The surface this nanobody covers is a largely hydrophobic patch of helices and loops, with charged residues around its rim. It belongs to 3-oxo-tetronate 4-phosphate decarboxylase from Mucispirillum. Every structure and binding outcome here is computed, and none comes from a measurement.

Target sequence: MNYAADICEIGRRMYQRELVASNDGNISIRIDKNKVLITPTLTSKGFMKEEDIIMIDLDGNVIKGSKKPSSEYLLHTTVYKMRDDVNAVVHAHPVTVSAFAITGRAVDMSYMPEAFMSLGLFPVAKYARPGTEALAKSIEPFVKICNGCLLANHGAVSWAKDVYSAYYLMEQLEFYCKTSILAERIGTPNIIPVI

Starting nanobody: QVQLVESGGGSVQAGGSLRLSCAASGYSISKAYVAWFRQAPGKGDERVAVINMASGNTNYADSVKGRFTISQDNAKNTVYLQMNSLKPEDTALYYCASLKLLGKYDPDVNWGQGTQVTVSS

A model of the two together, with the target as the first chain:
Amino acid sequence: MNYAADICEIGRRMYQRELVASNDGNISIRIDKNKVLITPTLTSKGFMKEEDIIMIDLDGNVIKGSKKPSSEYLLHTTVYKMRDDVNAVVHAHPVTVSAFAITGRAVDMSYMPEAFMSLGLFPVAKYARPGTEALAKSIEPFVKICNGCLLANHGAVSWAKDVYSAYYLMEQLEFYCKTSILAERIGTPNIIPVI
Amino acid sequence: QVQLVESGGGSVQAGGSLRLSCAASGYSISKAYVAWFRQAPGKGDERVAVINMASGNTNYADSVKGRFTISQDNAKNTVYLQMNSLKPEDTALYYCASLKLLGKYDPDVNWGQGTQVTVSS
């Protein structure tokens, strides 16, 4: 298993799909109870090398690596502390998802059964300044029950058992949000019935 | 006045079964995301089962997969946890939670107070 390579591959996909811009976004994998591999700060997530990936403990202390870890590491470690079954966290700024986050608009999953099946509910956590303890606190109500949320006026975060699953949540969320807005612009979406 | 009330807990011998209920009042859970959690003595919380009330899709922790079944009765505004082949390590306070989007920032997560399950060897 090469978790650093997986982080780099997810970074490339996030960049290619325009889910991040500039140095935005961060990806982590928990490799054991108290060790996390995380992306560096000030680095494009589309062009990382394996040696750029940093190992930290749950308190953010660097165990291994030459670069500075993401300044938003508290967002990731908070999820790991609250969910023993989660081993990956993905944070991104997808364009359409961020528009929902800016407007405070709930993502209505009722338009597509597959979206509701895989994503469930992605609530909008209240605004908190990026890189702060308050941001990590803003997601706490949702960590145990959800597998991700929007961050008001910021972006979104997703978490799952593995990094591909966490990334697929983010990718599908952006795809769905875009689809839902386009559907609303061309007509009245059909609401799927509860079976 | 939103409430989740668990019931059905109790004492049972290893190998036995119990059915827990999570009944909602003051709002409809028919389109909510509902989860069962447990907290064993001296341990953190574990999410044991989740149901998407709209789709009926479920997910289970590995520790209970094949033994526990989460289900819904939308007419009764209730979620169930059928627990079979119980083990002493299943001893815990079991509680439910729900989340329903309200179209604004920071929607509430509603938590029940829990029902005790004790499994003796």
């Amino acid at each position: 298993m090469n978790y650093a390579a997986d982080i780099c591959e997810i970074g490339r996909r996030m960049y290619q799909r325009e889910l991040v811009a500039s140095n935005d976004g961060n990806i982590s994998i928990r490799i054991d109870k108290n060790k996390v591999l995380i992306t560096p700060t000030l680095t494009s997530k589309g062009f990382m090398k394996e040696e750029d990936i940093i190992m930290i403990d749950l308190d953010g202390n660097v165990i291994k690596g030459s670069k500075k870890p993401s300044s938003e590491y508290l967002l990731h470690t908070t999820v790991y502390k609250m969910r023993d079954d989660v081993n990956a966290v993905v944070h991104a700024h997808p364009v359409t998802v961020s528009a929902f986050a800016i407007t405070g608009r709930a993502v209505d999953m009722s338009y597509m059964p597959e979206a509701f099946m895989s994503l469930g509910l992605f609530p909008v956590a209240k605004y908190a300044r990026p890189g702060t303890e308050a941001l990590a606190k803003s997601i706490e109500p949702f960590v145990k029950i959800c597998n991700g949320c929007l961050l008001a006026n910021h972006g979104a975060v997703s978490w799952a058992k593995d990094v591909y699953s966490a990334y697929y949540l983010m990718e599908q969320l952006e795809f769905y949000c875009k689809t839902s807005i386009l559907a609303e612009r061309i007509g009245t979406p059909n609401i799927i019935p509860v079976i | 006045q939103v409430q989740l009330v668990e019931s059905g807990g109790g004492s049972v011998q290893a190998g036995g079964s119990l059915r827990l209920s999570c009944a909602a009042s003051g709002y409809s859970i028919s389109k909510a995301y509902v989860a069962w959690f447990r907290q064993a003595p001296g341990k953190g919380d574990e999410r044991v089962a989740v149901i998407n009330m709209a789709s009926g899709n479920t997910n289970y922790a590995d520790s209970v997969k094949g033994r526990f079944t989460i289900s819904q009765d939308n007419a009764k505004n209730t979620v169930y946890l059928q627990m079979n082949s119980l083990k002493p390590e299943d001893t815990a306070l079991y509680y439910c939670a729900s989340l329903k989007l309200l179209g604004k920032y920071d929607p509430d997560v509603n938590w029940g107070q829990g029902t005790q399950v004790t499994v003796s060897s």

Numbering runs sequentially along each chain and follows no antibody scheme. In the starting model, the binder's CDR2 lies against the target's helical F116 and M117. CDR1 and CDR3 meet at the target's L121 and I145, with CDR3 extending across F142, P123 and V124. The framework joins in too, pairing binder D45 with target K144 in a salt bridge.

Each mutant carries substitutions in the binder and is compared with the baseline, the best design up to that point.

## Mutant 1: positions 98, 99 and 106

Q: In CDR3, S98 grazes the target's I145, L99 nestles among its L121, F142, I145 and C146, and D106 has no lasting partner. What do S to G at position 98, L to Q at position 99 and D to G at position 106 do to predicted affinity?

A: They reduce it sharply, and no reliable pose emerges. Glutamine brings a polar amide into a greasy site, and glycines may loosen the loop, but these effects can't be separated.

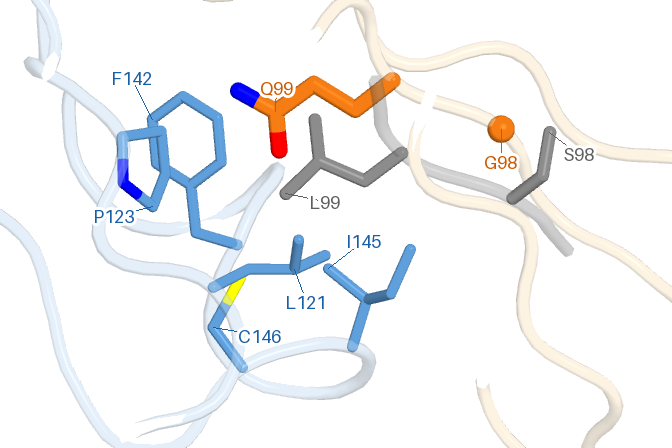
L to Q at position 99 and S to G at position 98 near target L121, F142 and I145, with old side chains gray, new ones orange and target residues blue. These views use one predicted model apiece and draw its polar contacts as dashes; the text counts only contacts that most of the models share.

## Mutant 2: positions 98 and 103

Q: Binder S98 only brushes the target's I145, and G103, also in CDR3, makes no consistent contact. Is predicted binding preserved, improved or reduced following S to Q at position 98 and G to L at position 103?

A: Greatly reduced, with the binder's placement uncertain. Both substitutions add bulk, and losing glycine may forbid a turn the loop needs.

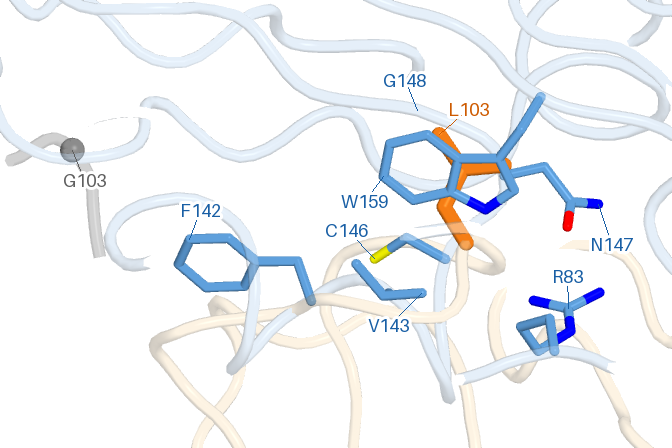
G to L at position 103, overlaid on the baseline pose, near target F142, C146 and N147.

## Mutant 3: position 33

Q: Y33 in CDR1 rests against the target's L121 and I145. What's the predicted binding outcome of Y to V at position 33?

A: A reduction. Valine touches the target's F116 and L121 but misses I145. New hydrogen bonds from binder N57 and Y105 to the target backbone, at P113 and T103 respectively, don't compensate. A small side chain probably fills this space less well than a ring.

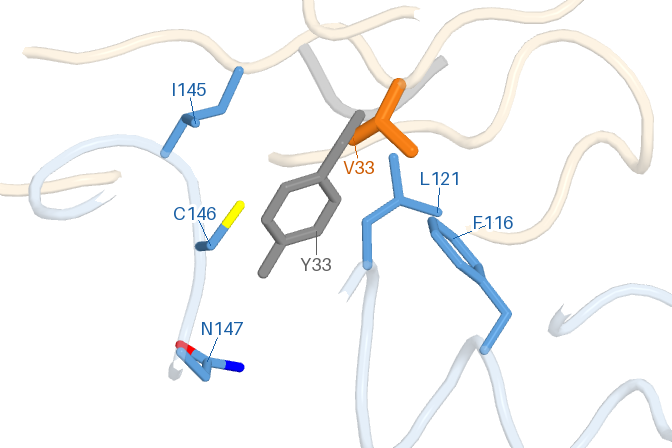
Y to V at position 33, with target F116, L121 and I145.

## Mutant 4: positions 33, 57 and 107

Q: Binder Y33 covers the target's L121 and I145, N57 in CDR2 meets M117, and P107 in CDR3 meets F142. Should Y to N at position 33, N to S at position 57 and P to T at position 107 go into affinity maturation?

A: No; they seem to undermine predicted binding badly. N33 keeps only the target's L121, S57 shifts to F116, and T107 stays on F142. Binder L101 also loses target P123. The missing aromatic ring and the loss of proline's rigidity are both plausible causes.

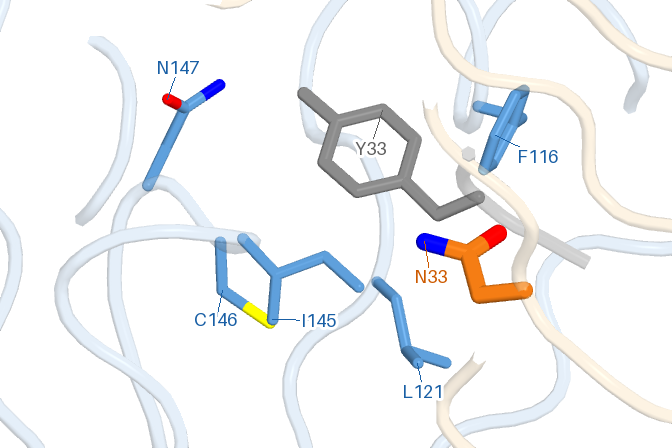
Y to N at position 33, with target F116, L121 and I145.

## Mutant 5: positions 106 and 109

Q: In CDR3, D106 has no stable target contact, while V109 leans on the target's P141. Imagine a version with D to Y at position 106 and V to M at position 109. How would its predicted affinity compare?

A: Far lower than the baseline's, and the model settles on no convincing pose. Larger side chains may crowd the loop, though either substitution could be responsible.

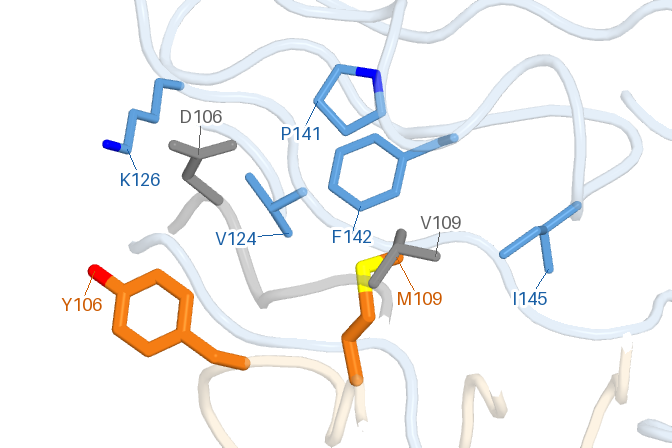
V to M at position 109 and D to Y at position 106, near target K126, P141 and F142.

## Mutant 6: position 106

Q: Binder D106 holds on to nothing on the target. Is D to L at position 106, on its own, favourable or unfavourable for predicted binding?

A: Strongly unfavourable. Leucine reaches the target's P123 and F142, but binder L101 loses P123 and binder P107 loses F142, so the newcomer appears to displace its neighbours. Aspartate may help shape CDR3, which would also fit the glycine and tyrosine mutants.

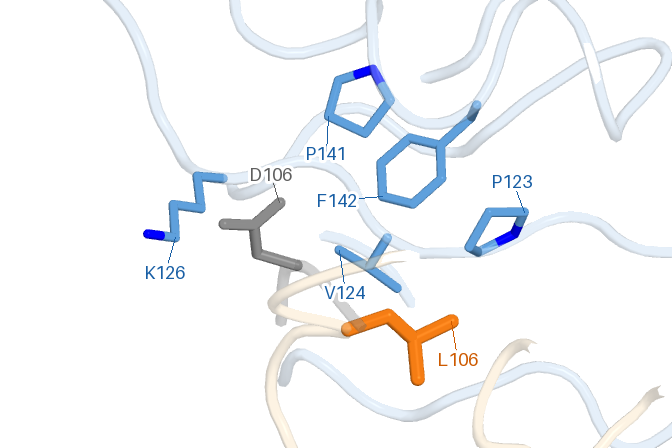
D to L at position 106, with target P123, P141 and F142.

## Mutant 7: position 105

Q: Y105 in CDR3 lies against the target's G104, V124 and A152. What does Y to D at position 105 do to predicted affinity?

A: It reduces it. Aspartate keeps no dependable contact with the target. A short, charged side chain presumably can't replace a broad ring on this nonpolar stretch.

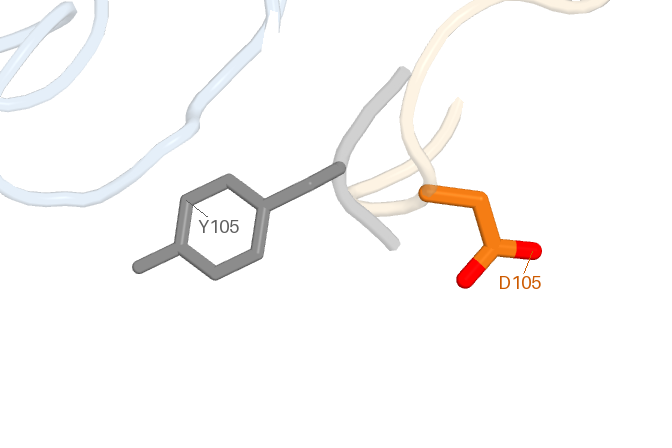
Y to D at position 105, with the baseline binder overlaid on the new pose and no target residue close enough to draw.

## Mutant 8: positions 55 and 97

Q: S55 in CDR2 skims the target's F116 and M117, and A97 in CDR3 skims I145. Is predicted binding preserved, improved or reduced following S to T at position 55 and A to Q at position 97?

A: Greatly improved, and this mutant becomes the baseline. T55 lightly touches the target's V194, and Q97 grazes K144 and I145. Such faint contacts don't explain the gain, and neither substitution can claim it alone.

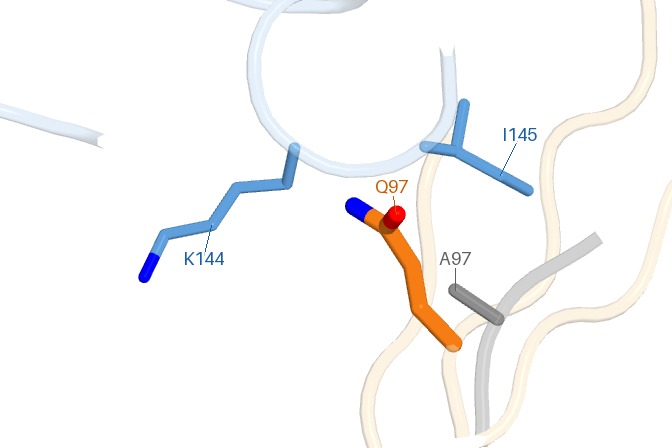
A to Q at position 97, beside target K144 and I145.

## Mutant 9: position 52

Q: N52 in CDR2 sits against the target's F116. What's the predicted binding outcome of N to D at position 52?

A: An improvement, so D52 joins T55 and Q97 in the baseline. Aspartate keeps the contact with target F116, and binder V50 now reaches that ring too. The new charge has no evident partner, so the benefit may come from a subtle reseating of CDR2.

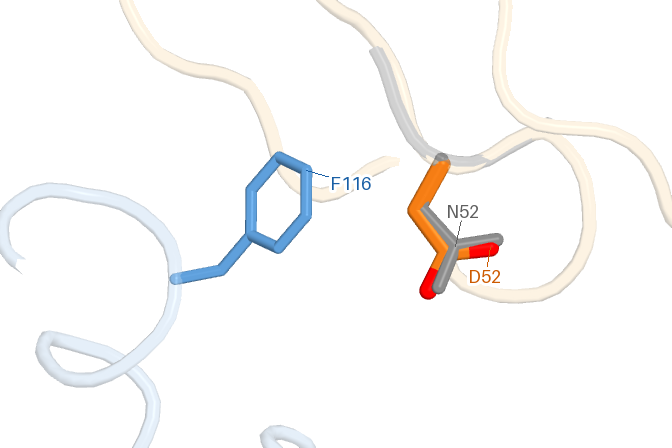
N to D at position 52, beside target F116.

## Mutant 10: positions 33, 99 and 105

Q: Binder Y33 now contacts the target's F116 and L121, L99 contacts F142 and I145, and Y105 spans G104, V124, K126 and A152. Should Y to F at position 33, L to M at position 99 and Y to F at position 105 go into affinity maturation?

A: No; they seem to weaken predicted binding. Each new side chain keeps its predecessor's partners, but binder V50 loses target F116 and binder V109 loses target P141. Even conservative substitutions may shift the fit elsewhere.

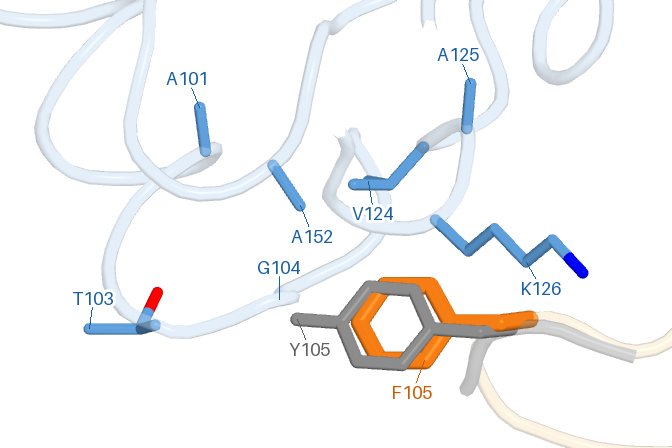
Y to F at position 105, with target G104, V124, K126 and A152.

## Mutant 11: position 51

Q: I51 in CDR2 makes only glancing contact with the target's F116. Imagine a version differing only by I to G at position 51. How would its predicted affinity compare?

A: Roughly unchanged, and the baseline stays. Glycine still grazes target F116, though binder V50 loses target I145. The isoleucine probably faces the nanobody's core, so this result is no guarantee that the fold stays as stable.

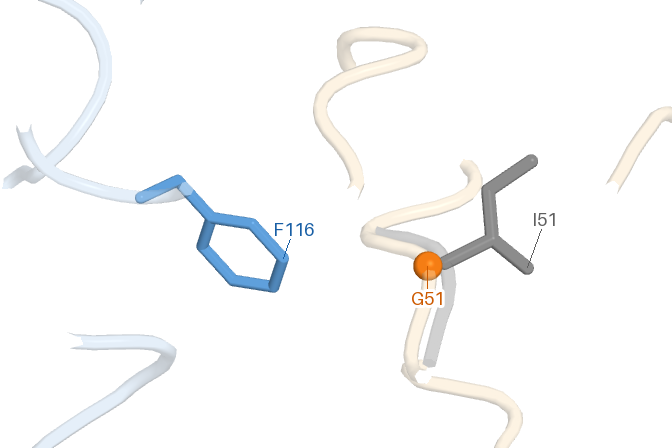
I to G at position 51, near target F116.

## Mutant 12: position 97

Q: Binder Q97 brushes the target's K144 and I145. Is Q to M at position 97 favourable or unfavourable for predicted binding?

A: Neither; it looks neutral and isn't kept. Methionine settles more firmly against target I145, while binder V109 loses target P141. The glutamine amide appears dispensable.

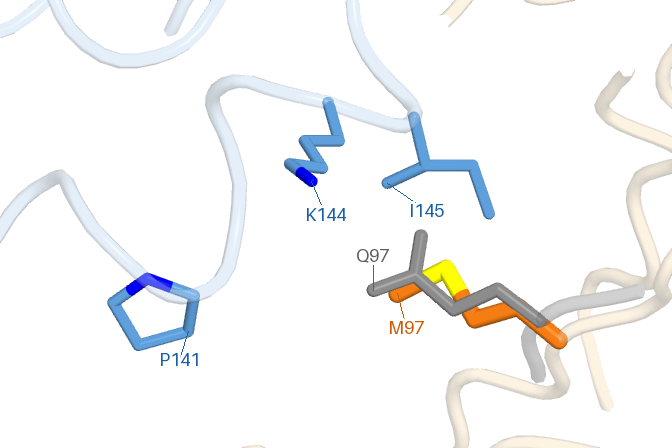
Q to M at position 97, with target P141, K144 and I145.

## Mutant 13: positions 55 and 99

Q: In the baseline, binder T55 just reaches the target's S110, and L99 presses against F142 and I145. What do T to S at position 55 and L to Y at position 99 do to predicted affinity?

A: They reduce it steeply, leaving no trustworthy pose. Tyrosine may be too large and polar for leucine's site, but the mutant also undoes part of an earlier beneficial pair, so the cause is ambiguous.

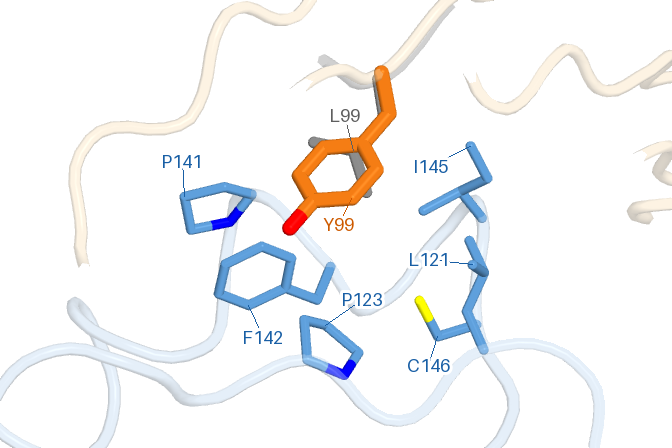
L to Y at position 99, with target L121, F142 and I145.

## Mutant 14: position 57

Q: Binder N57 now lies against the target's F116. Is predicted binding preserved, improved or reduced following N to Q at position 57?

A: Preserved, and the baseline keeps N57. Glutamine meets the same target ring, suggesting there is room for a longer amide but little to gain from it.

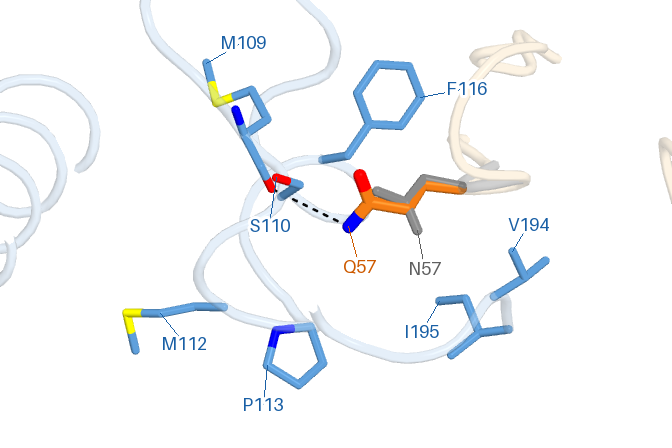
N to Q at position 57, near target P113, F116 and V194.

## Mutant 15: positions 33 and 99

Q: Binder Y33 touches the target's F116 and L121, and L99 touches F142 and I145. What's the predicted binding outcome of Y to F at position 33 with L to F at position 99?

A: A reduction. F33 keeps the same partners and F99 adds the target's L121, yet binder V109 loses target P141. This mutant and mutant 10 both remove the hydroxyl at 33 and replace leucine at 99, so either feature might matter.

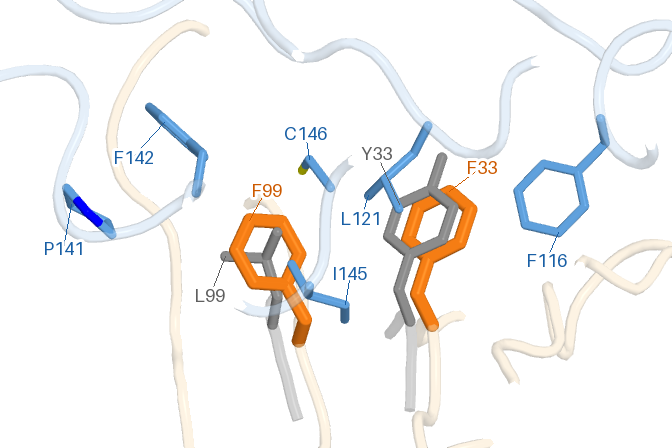
L to F at position 99 and Y to F at position 33, with target F116, L121, F142 and I145.

## Mutant 16: positions 29, 58 and 97

Q: I29 in CDR1 has no regular target partner, T58 in CDR2 skims the target's F116 and M117, and Q97 skims K144 and I145. Should I to L at position 29, T to A at position 58 and Q to A at position 97 go into affinity maturation?

A: Yes; together they seem to boost predicted binding, and they form the new baseline. L29 stays clear of the target, A58 grazes the same residues as before, and A97 grazes only I145.

The larger changes lie elsewhere. Binder N57 gains target P113, and binder N59 hydrogen bonds to the target's S118 backbone and to N147. Meanwhile binder V50 and L99 lose target I145, and binder V109 loses target P141. CDR2 may be seating better, though no single substitution is isolated.

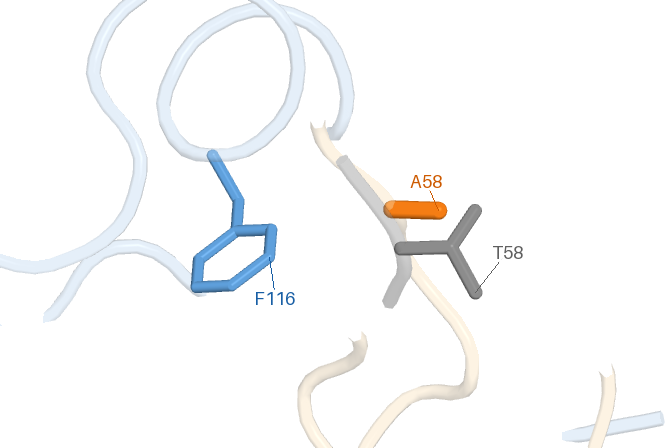
T to A at position 58, near target F116.

## Mutant 17: positions 33, 98 and 104

Q: Binder Y33 covers the target's F116 and L121, and S98 brushes I145. K104 in CDR3 hydrogen bonds to the target's T103 backbone and rests on G104. Imagine a version with Y to T at position 33, S to P at position 98 and K to R at position 104. How would its predicted affinity compare?

A: Far lower, with no well-defined pose, so the baseline stands. Threonine removes the ring, as valine did, and proline may distort the base of CDR3. Arginine's own effect is unknown.

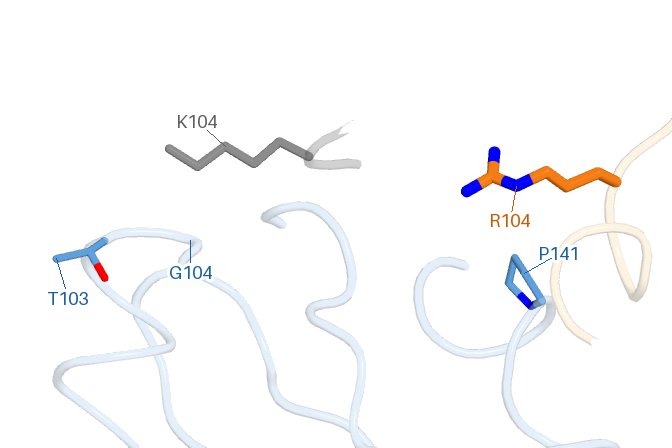
K to R at position 104, overlaid on the baseline pose, with target T103, G104 and P141.

## What this target wants

Mutant 16 is the best design overall, with a confidently modelled interface and much better predicted binding than the start. It carries I to L at position 29, N to D at position 52, S to T at position 55 and T to A at position 58. Position 97 is back to alanine.

Final nanobody: QVQLVESGGGSVQAGGSLRLSCAASGYSLSKAYVAWFRQAPGKGDERVAVIDMATGNANYADSVKGRFTISQDNAKNTVYLQMNSLKPEDTALYYCASLKLLGKYDPDVNWGQGTQVTVSS

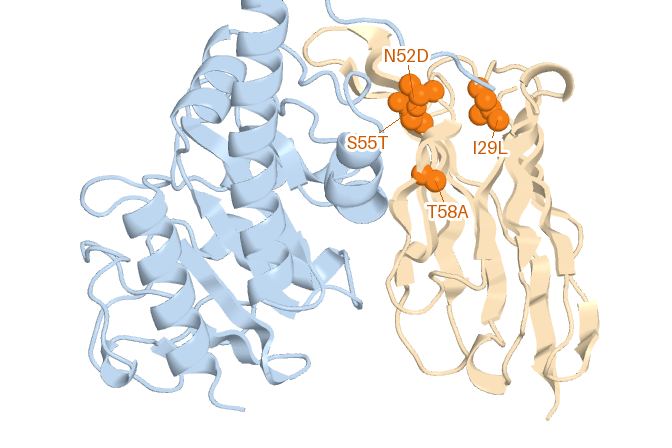
The final complex, with the target pale blue, the binder pale orange and side chains that differ from the start as orange spheres.

The predictions favor a close fit around the target's F116, supplied by binder Y33, V50, D52, N57 and N59, with N59 also hydrogen bonding to the target backbone. In CDR3 they favor an aromatic residue at 105 over the target's V124 and A152, and the original nonpolar L99, L101 and P107 against the target's F142, P123 and P141.

The framework contributes in the model, although no mutant tests it. Binder F37 and W111 flank the target's K144, binder R47 hydrogen bonds to its I145 backbone and N147, and binder D45 and D62 form salt bridges with its K144 and K161.

The predictions argue against a small residue at binder position 33, aspartate at 105 and hydrophobic bulk at 106. Every mutant altering S98 or L99 also fares worse, though always with other substitutions present. Positions 51, 57 and 97 tolerate some change. Overall, the models favor keeping the main hydrophobic contacts and the shape of CDR3 intact while making modest substitutions in and around CDR2.